Scientist: The target is a glutathione S-transferase from Phaedon, possibly just one domain of the protein, and the binder is a 69-residue minibinder.

Target sequence: MAAPKLYASHTSPCARAVEMCAEAIGLKLEVVYFDLNSDEDYFRSELLKINPKHTVPTLDDNGFILWDSHAILIYLVEKYGKNSSLYPKDIESKALVNQRLFFDGSDLFARHLGVVNLLFYGGATGVTEKDIKFVAENYDIVEHFLQGGKFIAGNEVTIADISIWCSMTNISVYSPVDFEKFPNIKAWYKRMEALPYAHFNILGGKLFEEVMAKYIKK

Starting binder: SDEILELLAEIEEIIEGLDEKDREIGRELLKSQIEAKTRRKDTPESRLEALRRALIFVKEFAEWLAAQQ

What is the site like?

Colleague: It includes the target's helical residues H199, F200, I202, L203, K206, L207 and E210, a strand carrying Y33 and F34, and nearby H10, D35 and Y42. The binder faces it with its second and third helices. Every structure and effect on binding here is inferred by computation, not observed. Each trial is compared with the best design so far, the reference.

Scientist: What does A to F at binder position 36 do?

Colleague: It scores below the starting design. A36, in the second helix, rests against the target's Y33, and with phenylalanine there is no reliably predicted pose. Space probably runs short for a ring.

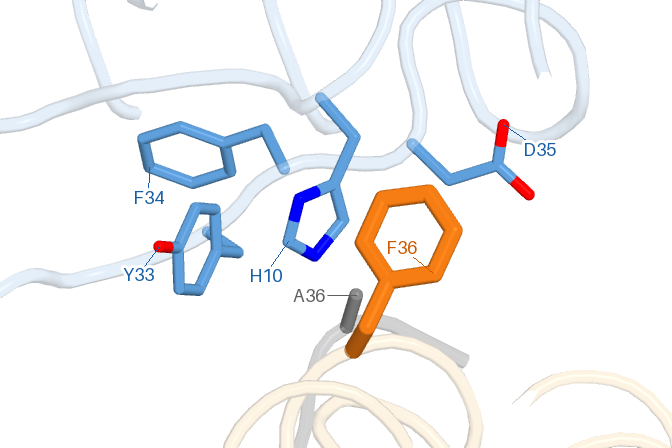
A to F at 36 near target H10, Y33, F34 and D35, with the old side chain gray, the new one orange and target residues blue. These views use one predicted model apiece and draw its polar contacts as dashes; some don't hold up in repeat predictions, and the text doesn't count them.

Scientist: And K to T at 37 with T to S at 38?

Colleague: The pair is predicted to be harmless, with no gain either, so the reference stays. K37 forms a salt bridge with the target's D35, whereas threonine only grazes D35 and D39. Position 38 makes no lasting contact either way. The binder's Q33 also loses its hydrogen bond to target H10, so neither polar link seems essential here.

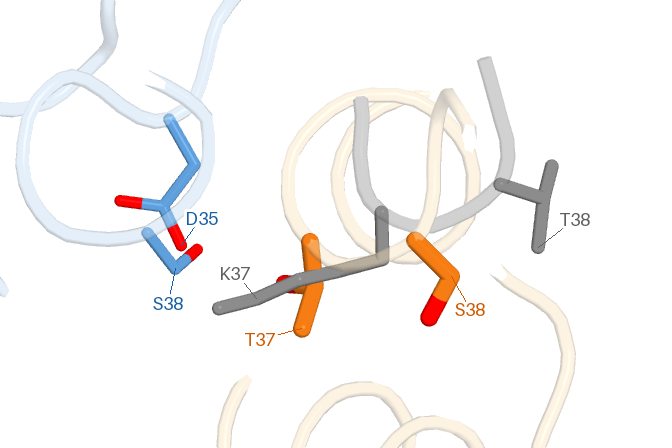
K to T at 37 and T to S at 38, with target D35 and S38.

Scientist: What about L to M at 29 plus F to D at 61?

Colleague: That underperforms in silico. L29 lies against the target's L203, and F61, in the third helix, covers H199 and L203. The variant has no dependable pose. Burying a carboxylate on that patch would be costly, but the two swaps can't be separated.

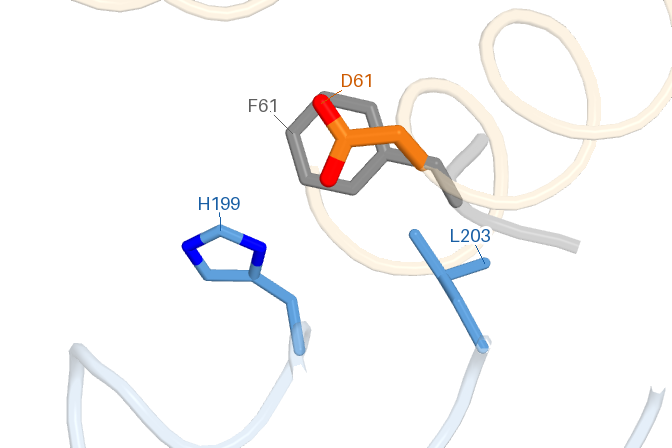
F to D at 61, with target H199 and L203.

Scientist: Next is F to Q at 57.

Colleague: Predicted affinity falls. F57 sits on the target's H10 and L207, and with glutamine the binder's placement becomes uncertain. A polar amide is probably a poor partner for the leucine.

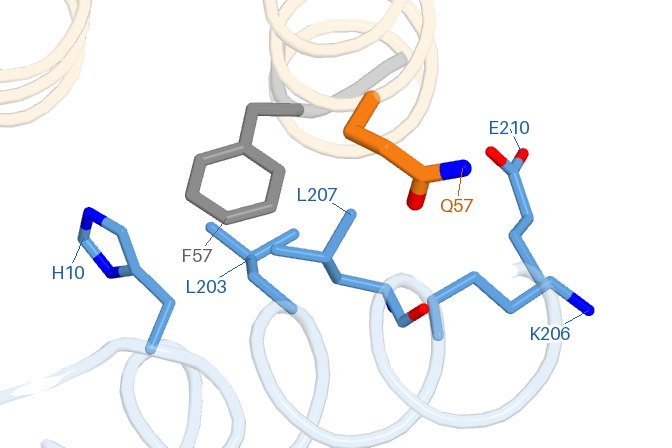
F to Q at 57, laid onto the earlier design's pose, with target H10, L203, K206, L207 and E210.

Scientist: How about L to R at 29 and Q to N at 33?

Colleague: Together they are predicted to be harmful. L29 touches the target's L203 and Q33 hydrogen-bonds to H10, but no trustworthy pose emerges afterwards. Arginine brings charge to a greasy spot and asparagine has less reach, so either could contribute.

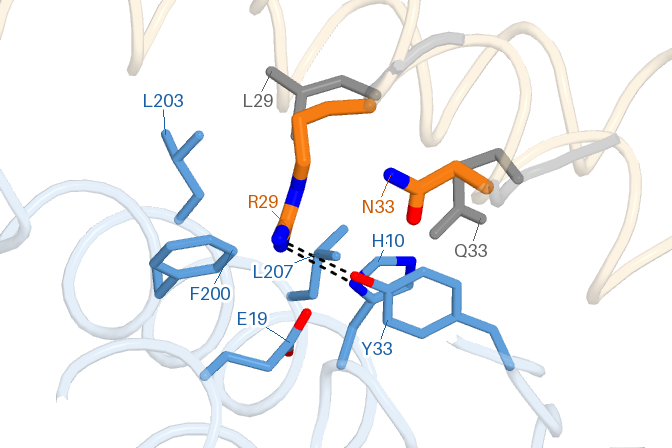
L to R at 29 and Q to N at 33, with target H10, E19, Y33, F200, L203 and L207.

Scientist: Then E to V at 24 with I to M at 25?

Colleague: It scores about level with the reference and isn't kept. Valine gives up E24's salt bridge with the target's K28, while methionine lies against H199 as isoleucine does. This end of the second helix looks tolerant.

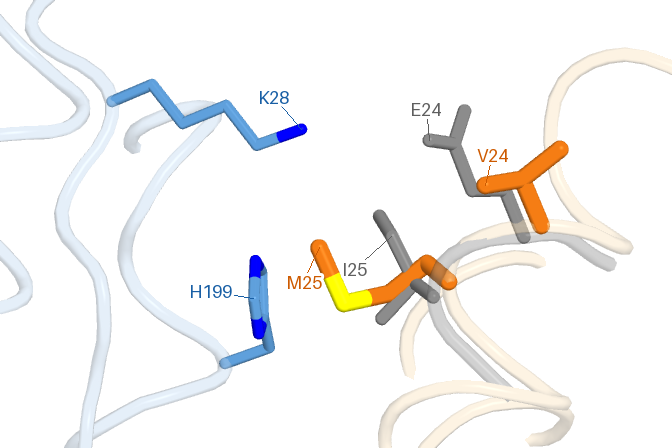
I to M at 25 and E to V at 24, with target K28 and H199.

Scientist: What happens with F to V at 61?

Colleague: The modelled interface deteriorates. Phenylalanine spans the target's H199 and L203, while valine yields no convincing pose. Since valine is hydrophobic too, the ring's size or shape probably matters.

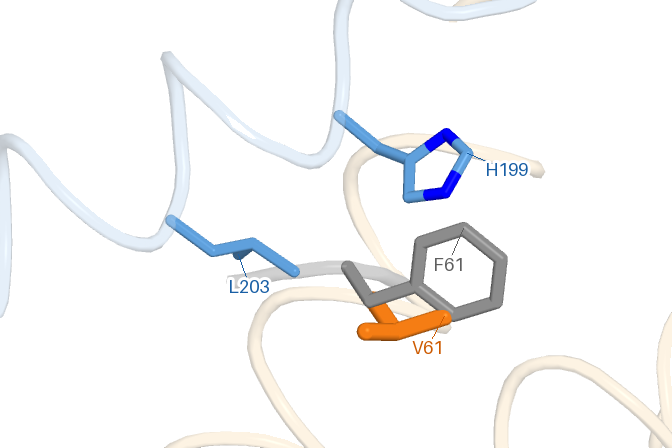
F to V at 61, with target H199 and L203.

Scientist: And F to V at 57?

Colleague: It outperforms the reference in silico by a wide margin and replaces it. Where phenylalanine touches the target's H10 and L207, valine nestles against L203 and L207. Taken with the glutamine result, this suggests a spot suited to a compact, nonpolar side chain.

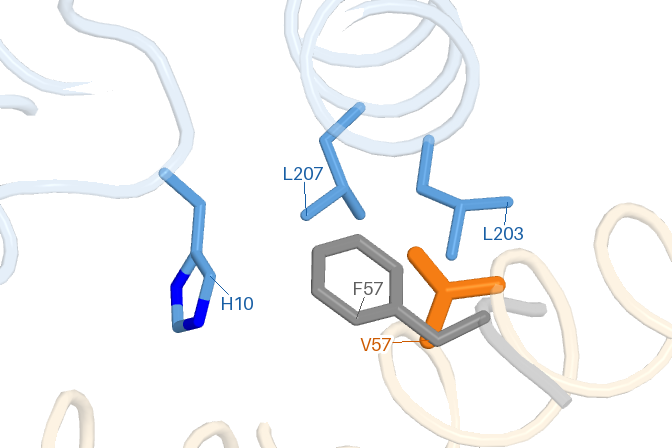
F to V at 57, with target H10, L203 and L207.

Scientist: With V57 in place, what about Q to V at 33 and Q to R at 68?

Colleague: Predicted affinity falls sharply. Valine loses the hydrogen bond to the target's H10 and only brushes it. Position 68 goes from skimming E193 and A194 to skimming A194, L195 and P196. The binder shifts, and its K37 no longer rests on target D35. Neither swap can be singled out.

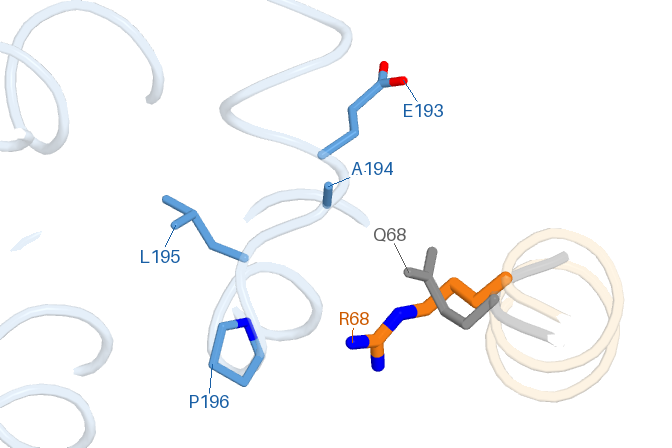
Q to R at 68, with target E193, A194, L195 and P196.

Scientist: What does L to N at 29 give?

Colleague: It scores far below the reference. Leucine sits against the target's L203, which the shorter, polar asparagine hardly reaches. Further along, the binder's A36 leaves target Y33, and K37 trades its salt bridge with D35 for contacts along the target's strand. The leucine's hydrophobic contact may help seat the whole helix.

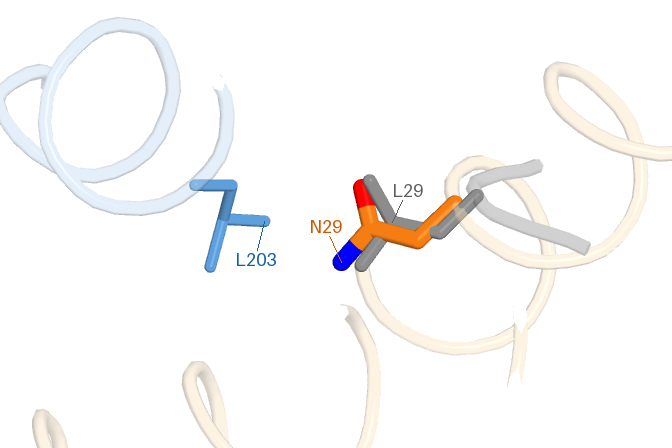
L to N at 29, with target L203.

Scientist: Now S to W at 32 and R to W at 40.

Colleague: The modelled interface deteriorates badly, leaving no reliable pose. The binder's S32 hydrogen-bonds to target H10 and sits against Y33, and R40, in the following loop, touches target Y42. Crowding in the serine's place is plausible, though either tryptophan could be responsible.

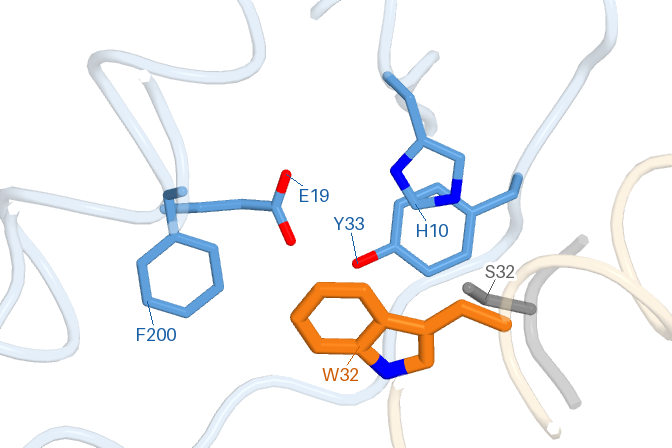
S to W at 32, with target H10, E19, Y33 and F200.

Scientist: What about R to Y at 39?

Colleague: That is predicted to be very harmful. The binder's R39 lies along the target's V32, F34 and Y42 and hydrogen-bonds to the backbone of Y33. Tyrosine touches target D39 and Y42 but loses those strand contacts, and the binder's K37 also loses its salt bridge with D35. A rigid ring apparently can't reproduce arginine's flexible reach to the backbone.

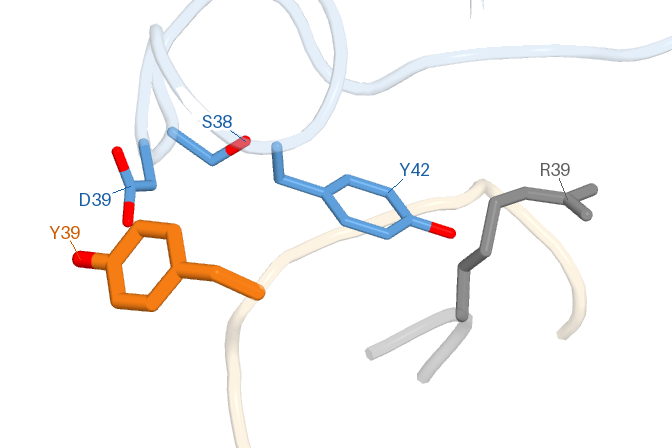
R to Y at 39, with the old binder laid onto the new pose, near target S38, D39 and Y42.

Scientist: And S to G at 32 with E to K at 35?

Colleague: It underperforms heavily in silico, and the pose is unresolved. Glycine removes the hydroxyl that bonds to the target's H10 and tends to loosen helices. The binder's E35 only grazes target Y33, which makes glycine the likelier cause, though the charge reversal could matter too.

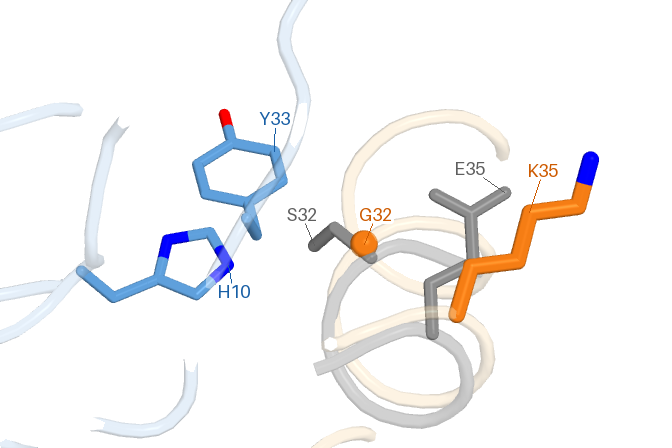
S to G at 32 and E to K at 35, with target H10 and Y33.

Scientist: How does A to N at 36 with W to H at 64 fare?

Colleague: Predicted affinity falls steeply, with no credible pose. A36 sits against the target's Y33, while W64 covers H199 and I202 and hydrogen-bonds to the backbone of E193. Asparagine may crowd the first spot and histidine underfill the second; their shares are unknown.

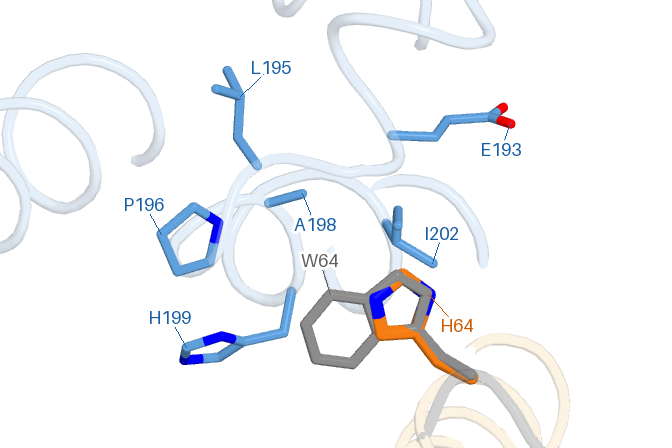
W to H at 64, laid onto the earlier design's pose, with target E193, L195, P196, A198, H199 and I202.

Scientist: What about L to R at 7 with Q to V at 33?

Colleague: It scores above the reference, and both swaps carry forward. Position 7, in the first helix, has no lasting target contact before or after. V33 replaces the hydrogen bond to the target's H10 with a nonpolar contact. The binder shifts so that L29 gains target H199 and F200 and K41 meets Y42, while its third helix loses some contact with L203, L207 and E210. The new seating may explain the gain, but it belongs to the pair.

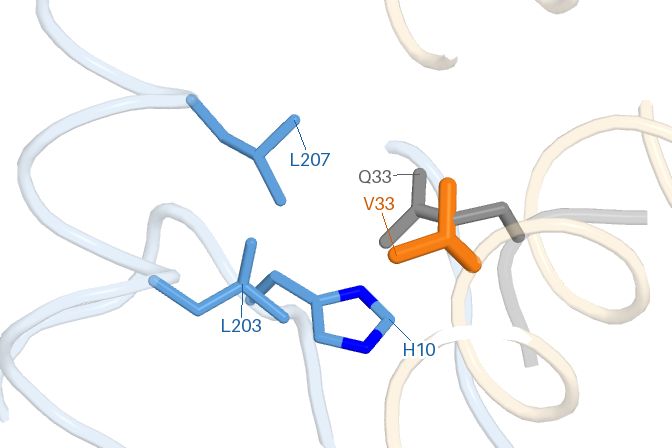
Q to V at 33, with target H10, L203 and L207.

Scientist: On that background, what does Q to R at 68 do?

Colleague: The modelled interface improves, making this the new reference. Glutamine has no stable contact here, while arginine lightly touches the target's L195, P196 and H199. The binder's W64 gains contact with H199, and F61 loses I202. This design differs from the much poorer one carrying V33 and R68 only by R7. So position 7 matters in this combination, although the contacts don't show why.

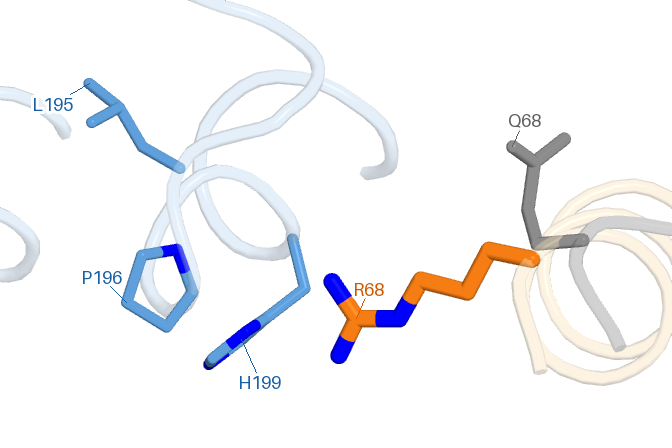
Q to R at 68, with target L195, P196 and H199.

Scientist: Then R to A at 39 and F to N at 61?

Colleague: The pair scores far below the reference and gives no dependable pose. Alanine can't make R39's bond to the backbone of target Y33, and asparagine lacks the ring that covers H199 and L203. Both positions are sensitive to single swaps, so both may contribute.

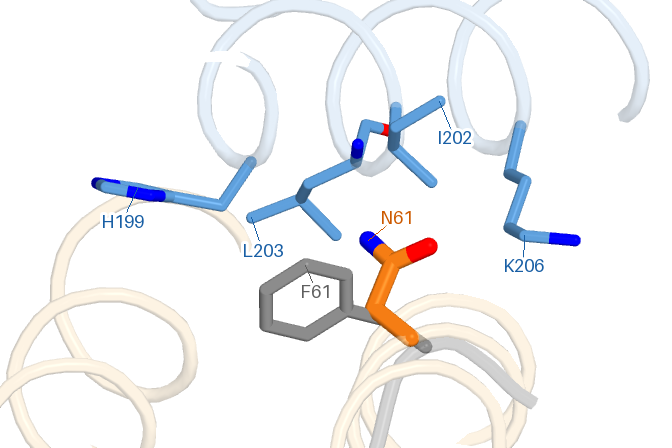
F to N at 61, laid onto the earlier design's pose, with target H199, I202, L203 and K206.

Scientist: And E to M at 60?

Colleague: It is predicted to be strongly harmful, and the pose becomes uncertain. E60 only skims the target's K206. Losing a negative charge near that lysine may matter, but so light a contact doesn't explain so large an effect.

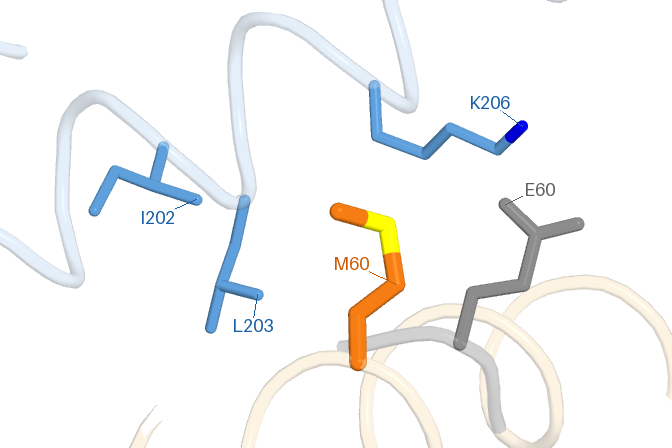
E to M at 60, with target I202, L203 and K206.

Scientist: Which design comes out best overall?

Colleague: The one with L to R at 7, Q to V at 33, F to V at 57 and Q to R at 68. It scores far above the start, with a confidently predicted interface.

Final binder: SDEILERLAEIEEIIEGLDEKDREIGRELLKSVIEAKTRRKDTPESRLEALRRALIVVKEFAEWLAARQ

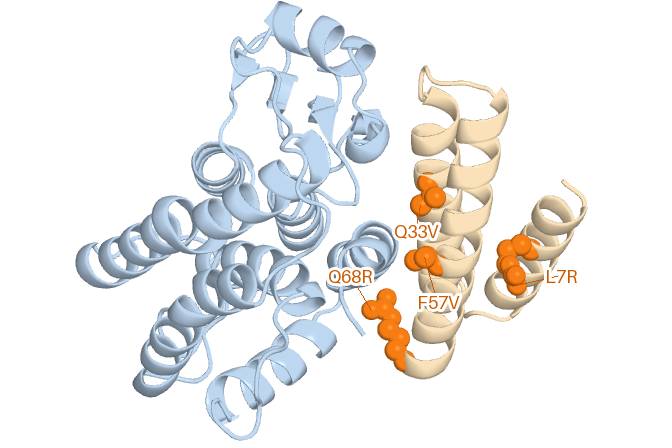
The whole final complex, with the target pale blue, the binder pale orange and side chains that differ from the start as orange spheres.

Scientist: So what does this target want from a binder?

Colleague: The predictions favor hydrophobic cover over the target's helix from H199 to L207, with sizes matched to each spot: leucine at binder position 29, a compact valine at 57 and a phenylalanine ring at 61. W64 extends that cover, though it is only changed in a pair.

Beside the target's H10 and Y33, they favor small residues, alanine at 36 and, on paired evidence, serine at 32. Arginine at 39 reaches the strand's backbone, and glutamate at 60 is worth keeping near K206. V33 and R68 are favored in company with R7, while positions 24, 25, 37 and 38 look more forgiving.

They argue against polar side chains at 29 and 57, shrinking 61, adding bulk at 36 and putting tyrosine at 39.